Q: What surface of the target does the binder cover? The target is a DUF4304 domain-containing protein from unclassified Candidatus Saccharibacteria, possibly one domain of it, and the binder is a 74-residue minibinder.

Target: MQSYEEVAREVDGIVDSMGEHIDGNIKKIVIALRMAGFPTSSSCEGHTNWGLPYPWVEVYALEQEGVAWKKTNNLERKKMQSFIEDFNKSHKANHHLLLQNIGIFGAFRLQNVTWDQNAEADLDKLLDYQKEMDSFAEFIFQKLEANN

Starting binder: MSNLTLEEKLEILHRLIKAIKKDFSAGSRSSYKGQRMIEKLNYLFENGTSIEDLIEIAREFYKENGLPDVDLDN

Modelled complex:
Amino acid sequence: MQSYEEVAREVDGIVDSMGEHIDGNIKKIVIALRMAGFPTSSSCEGHTNWGLPYPWVEVYALEQEGVAWKKTNNLERKKMQSFIEDFNKSHKANHHLLLQNIGIFGAFRLQNVTWDQNAEADLDKLLDYQKEMDSFAEFIFQKLEANN
Amino acid sequence: MSNLTLEEKLEILHRLIKAIKKDFSAGSRSSYKGQRMIEKLNYLFENGTSIEDLIEIAREFYKENGLPDVDLDN
């Protein structure tokens, strides 16, 4: 298992072909998920004026070959669902976190809402969702430390 | 490409998605653009759009964003 410092340095150094870096307000959960062994593939802190009005992280085991990628992604999803269920039992949970299926290869997105075509962007709700992601990250860090 | 099996088509689609997730993975605008394109490719594939058309859609997406042509060999 990589240390927090190693993973944080790797995440700070991620830059895509468009020249963009990992968003500040999603970085903590990205670090926590990578420390837990999840292959995060894309992320966003959420915005009130474009895109999705909630933070999200996508998980996709991109290095698999052949038909095995769906099986691998389904195993990752099951592992993540277990983390979410344990978090929801804690005193810190607000119960907004869920996994959304993405496409046909078993990829999934960790996010705070399922879908709402009529949801209005709300800065206070966005900030609360970001806090829930940070709380989930802290839960993961604590769980990883307990298993040492 | 006229004789591709379903498995060969799925491999090409997976390579398109892999490339997009590699190139459009960080930052708010970039990751959102990538997410939307990947959702579009999955939807079109499931609804019968040919793999050749999906490749062309991806190539136009890369051109619109000022990037070199999508690399299907990664």

A: It covers target strand residues S41 to S43, W56, E58 and R109, and the surrounding loops. Its first helix lies by the target's Y60, W69 and F105, while a loop and its second helix meet the target's D16 to D23. All structures and binding effects here are computed, not measured, and may be mistaken.

Q: The binder's N42 touches target G103 and hydrogen-bonds to the backbone of I104. Will N42H let the binder engage the target more strongly?

A: No, about as strongly in the prediction, so the starting design remains the incumbent, the best so far. Histidine keeps both interactions and rests against target I104, which binder E46 stops touching. Either polar side chain seems adequate.

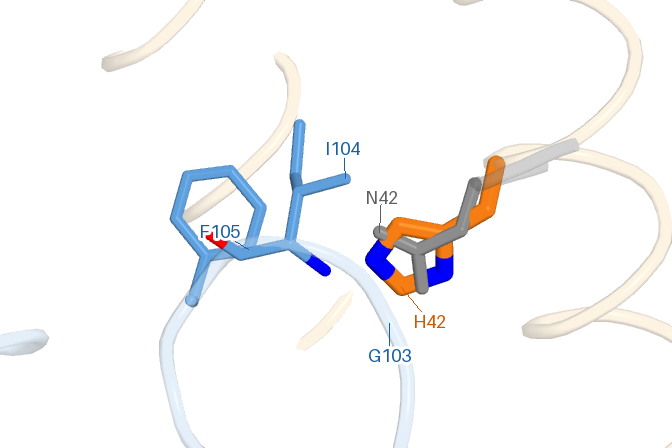
N42H beside target G103, I104 and F105, with the old side chain gray, the new one orange and the target's residues blue. The close-ups each come from a single predicted structure, whose polar contacts are dashed; only those that persist from model to model count as bonds in the text.

Q: Binder S30 hydrogen-bonds to target D16, touches M18 and E20, and bonds to E20 through its backbone. Which direction does binding move with S30I?

A: Sharply downward, in the model. Isoleucine touches target D16 and M18 but loses the hydrogen bonds, and the neighbouring binder loop shifts its contacts. A branched hydrocarbon probably fits poorly where a small hydroxyl serves an acidic loop.

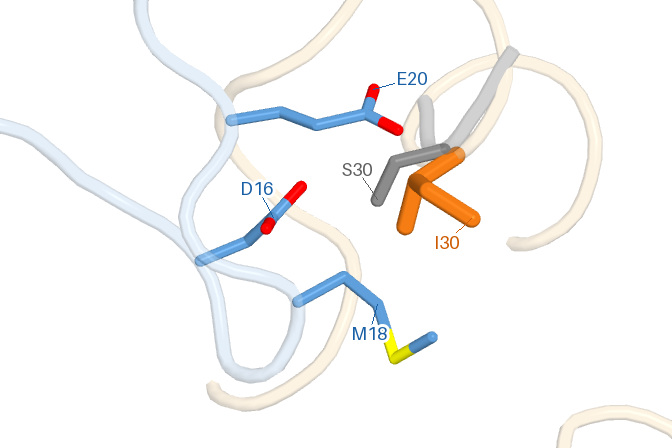
S30I with target D16, M18 and E20.

Q: Binder E11 lies against target W69. Does E11Q gain or lose affinity compared with the incumbent?

A: Neither; predicted affinity is conserved, and E11 stays. Glutamine lies against the same ring, suggesting that the charge matters little here.

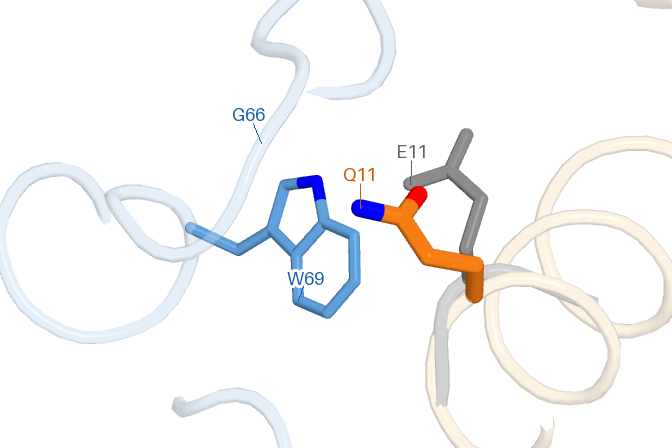
E11Q with target G66 and W69.

Q: Binder K21 hydrogen-bonds to target S41 and S42, forms a salt bridge with E58, and touches Y60 and L62. Is K21Y a gain, a loss or neutral for binding?

A: A predicted gain, and it becomes the incumbent. Tyrosine sits against all those target residues and hydrogen-bonds to E58. Binder Q35 now bonds to target E58 too, although binder E39 lies close to that like charge. The broad ring plausibly fills the site well enough to outweigh the lost salt bridge and serine bonds.

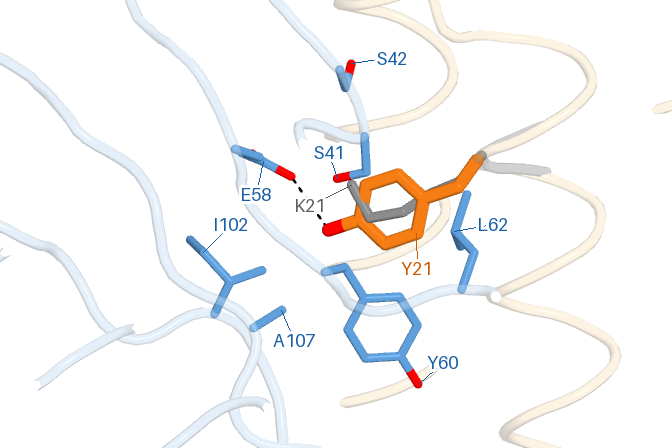
K21Y with target S41, S42, E58, Y60 and L62.

Q: Binder R29 touches target W50, and its backbone hydrogen-bonds to E20. Which binds more tightly, the R29P variant or the incumbent?

A: Neither; the predictions look equivalent, so R29 stays. Proline rests against target E20 and W50 but has no backbone NH to donate. Proline often suits the start of a helix, which may offset the missing bond.

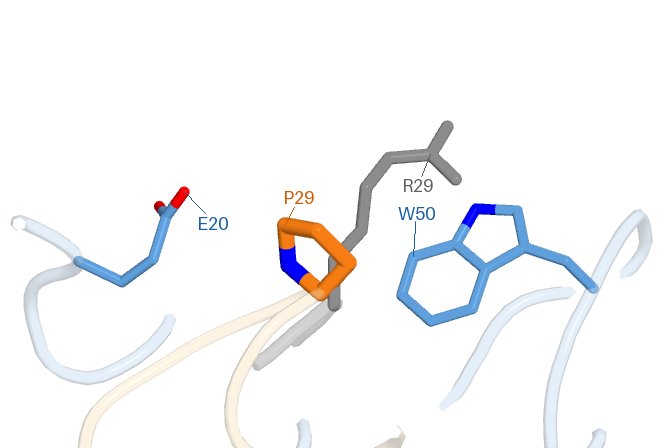
R29P with target E20 and W50.

Q: Binder Q35 touches target W56 and hydrogen-bonds to E58. Does Q35E favour binding or disfavour it?

A: Neither, the model suggests, and it is not kept. Glutamate still touches target W56 and forms a salt bridge with R109, but sits near the negative E58. Attraction and repulsion may cancel.

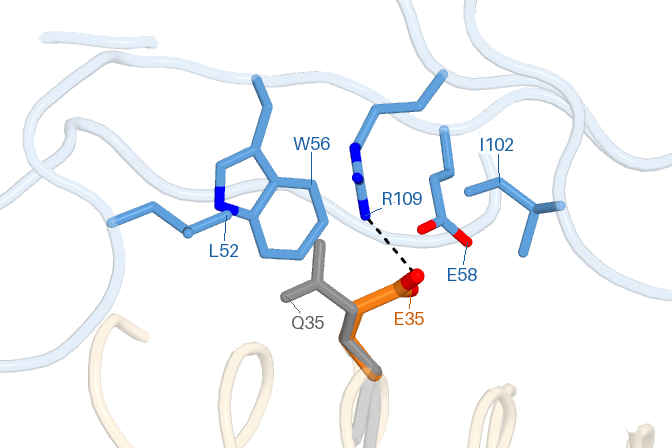
Q35E with target W56, E58 and R109.

Q: Returning to binder R29, with its contact to target W50 and backbone bond to E20, will R29K strengthen engagement?

A: No, predicted binding is about as strong, and the incumbent stands. Lysine keeps both interactions, while binder Q35 loses its bond to target E58. Since proline is also tolerated, position 29 does not seem to need arginine, or even a charge.

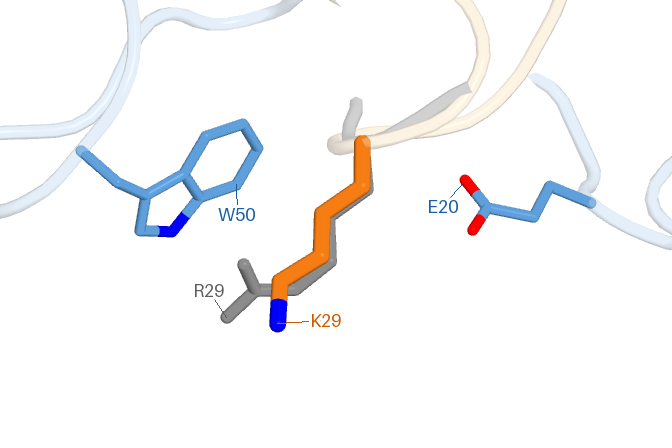
R29K with target E20 and W50.

Q: Binder H14 hydrogen-bonds to target Y60 and nestles among Y60, W69 and F105. Which way does binding move with H14F?

A: Nowhere; the prediction stays flat and H14 remains. Phenylalanine meets the same aromatic residues without the hydrogen bond. Ring contact may be the main requirement, or a more hydrophobic ring may compensate for the bond.

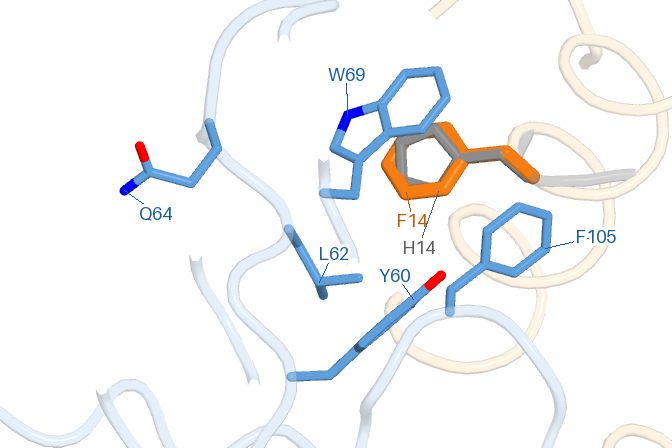
H14F with target Y60, W69 and F105.

Q: Binder N65, in the third helix, touches target M18. Does N65L gain or lose affinity?

A: It loses heavily in predicted affinity. The variant cannot be placed on the target reliably, so its contacts are unknown and offer no explanation. Leucine beside methionine sounds reasonable, but the asparagine may support the binder's own shape.

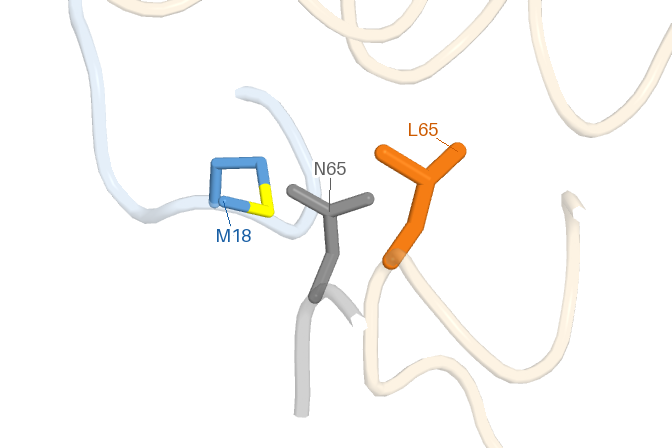
N65L near target M18, with the variant laid onto the earlier design's pose.

Q: Binder Y21 contacts target S41, S42, E58, Y60 and L62, and hydrogen-bonds to E58. Is Y21H a gain, a loss or neutral?

A: A predicted loss, so tyrosine stays. Histidine bonds to target S41 and still touches Y60 and L62, but no longer reaches S42 or E58. Lysine reaches E58 and histidine has a ring, yet tyrosine outperforms both, perhaps because it combines reach with a ring.

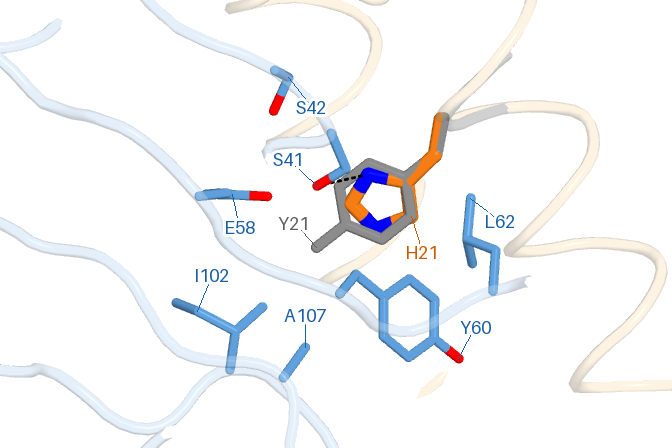
Y21H with target S41, S42, E58, Y60 and L62.

Q: Binder S25, in the loop, hydrogen-bonds through its backbone to target D16. Which binds more tightly, S25G or the incumbent?

A: The S25G variant is predicted to, and it takes over as incumbent. Glycine only grazes target D16 and S41 to S43. Binder G27 loses its backbone bond to target H21, while binder H14 gains contact with target L62 and a bond to its backbone. Glycine's flexibility may let the loop turn more easily and the first helix settle.

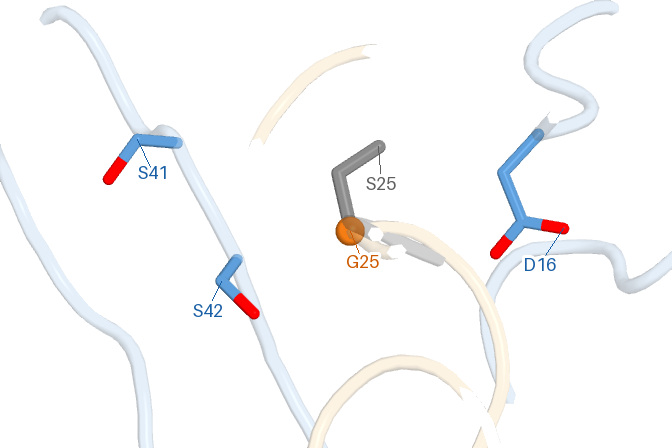
S25G with target D16, S41 and S42.

Q: Binder E39 forms a salt bridge with target R109. Does E39K favour binding or disfavour it?

A: It disfavours it in the prediction, and is dropped. Lysine finds no lasting partner, and binder H14 loses its hold on target L62. The likely cause is trading an attraction to the arginine for a like charge.

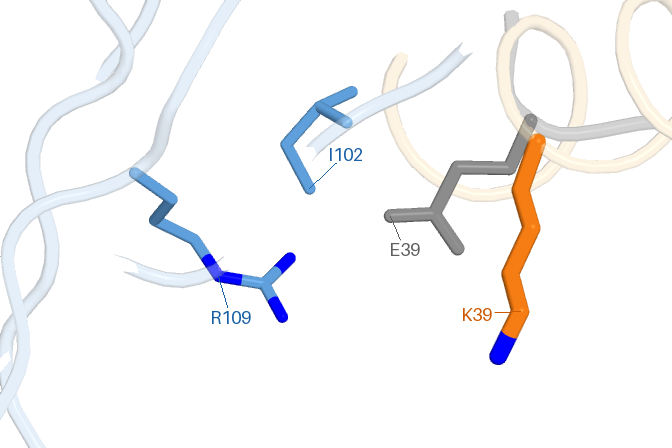
E39K with target I102 and R109.

Q: Binder A26 touches target V15, D16 and H21, with a backbone bond to D16. Will A26N let the binder engage more strongly?

A: No, less strongly, as modelled, so A26 stays. Asparagine keeps the bond to target D16, touches E20, H21 and I22, and bonds to the E20 backbone. However, binder D23 loses a backbone bond to target M18, and binder H14 leaves target L62. The larger side chain may gain local contacts by displacing the binder elsewhere.

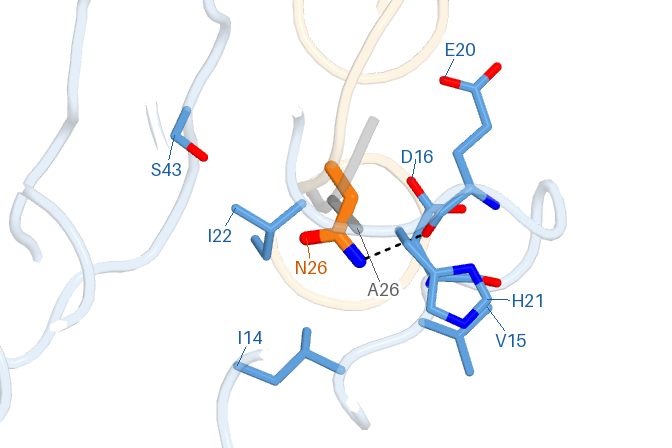
A26N with target V15, D16, E20, H21 and I22.

Q: Binder L10 rests against target F105. Which direction does binding move with L10A?

A: Upward, by prediction, making this the incumbent. Alanine still touches target F105, which binder F45 now reaches as well, while binder L13 leaves target I104 and F105. Binder E7 gains a salt bridge with target K70, and binder E11 now hydrogen-bonds to target W69. Less bulk may let the helix seat itself better.

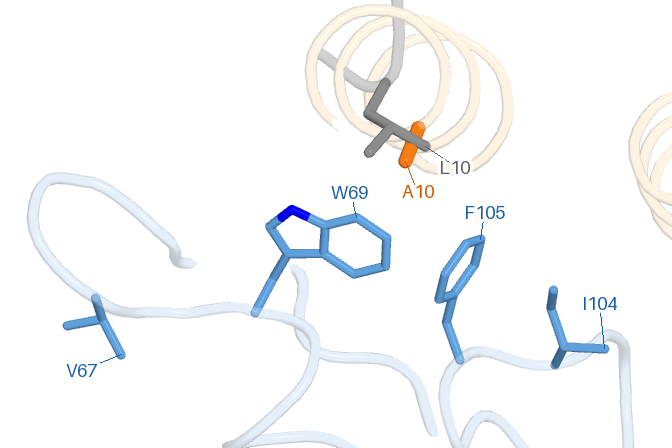
L10A with target W69, I104 and F105.

Q: Binder S31 hydrogen-bonds to the backbone of target S43 and touches W56. Does S31E gain or lose affinity?

A: It loses predicted affinity and is discarded. Glutamate touches target C44 and W56, but gives up the hydrogen bond and approaches the target's acidic E20 and D23. Repulsion and the lost bond probably both contribute.

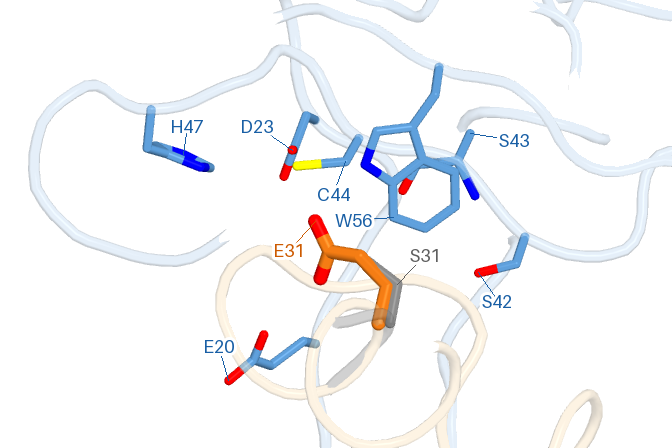
S31E with target E20, D23, S43, C44 and W56.

Q: Binder Q35 now touches target W56 and R109 and hydrogen-bonds to E58. Is Q35S a gain, a loss or neutral?

A: Neutral in the model, so Q35 stays. Serine touches target W56 and hydrogen-bonds to E58 and R109. Taken with the glutamate step, this suggests the site accepts polar side chains of differing length and charge.

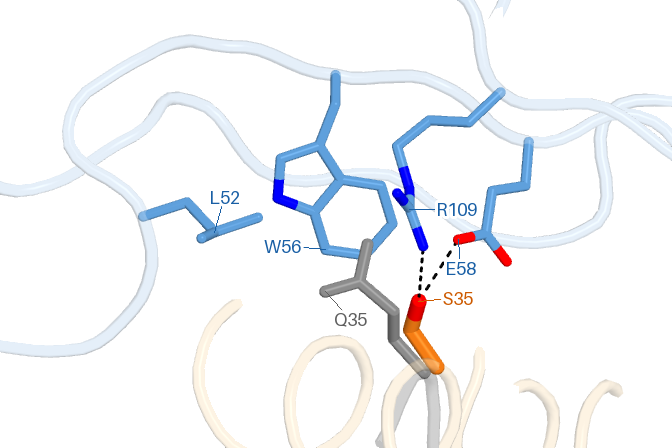
Q35S with target W56, E58 and R109.

Q: Which design is best overall?

A: The one carrying L10A+K21Y+S25G. It is predicted to bind far better than the starting design, and its interface is modelled with confidence.

Final binder: MSNLTLEEKAEILHRLIKAIYKDFGAGSRSSYKGQRMIEKLNYLFENGTSIEDLIEIAREFYKENGLPDVDLDN

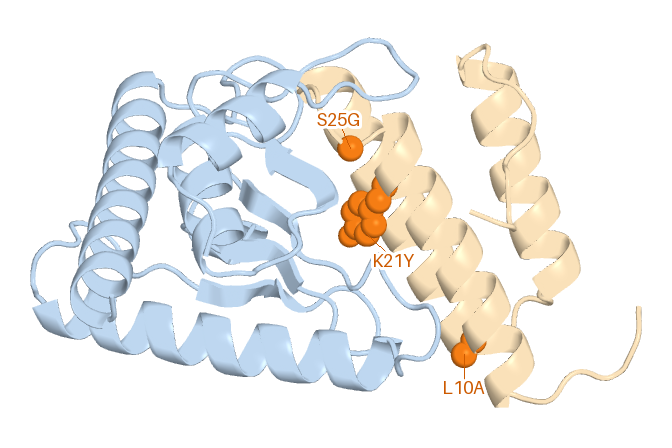
The whole final complex, with the target pale blue, the binder pale orange and the side chains that differ from the start as orange spheres.

Q: What does this target want from a binder?

A: The predictions favor tyrosine at binder position 21, spanning target S41, S42, Y60 and L62 and bonding to E58. They favor small residues at several other binder positions: alanine at 10 against target F105, glycine at 25 and alanine at 26 beside target D16, and serines at 30 and 31 to bond with target D16, E20 and the S43 backbone. Binder position 39 does better with glutamate facing target R109, and position 65 with asparagine, for unclear reasons.

Either ring tried at binder position 14 suits the target's aromatic cluster, and binder positions 11, 29, 35 and 42 tolerate the substitutions tried. The predictions argue against enlarging binder residues 26, 30 and 31, placing a like charge near target E20, D23 or R109, shortening binder Y21 to histidine, and putting leucine at binder position 65.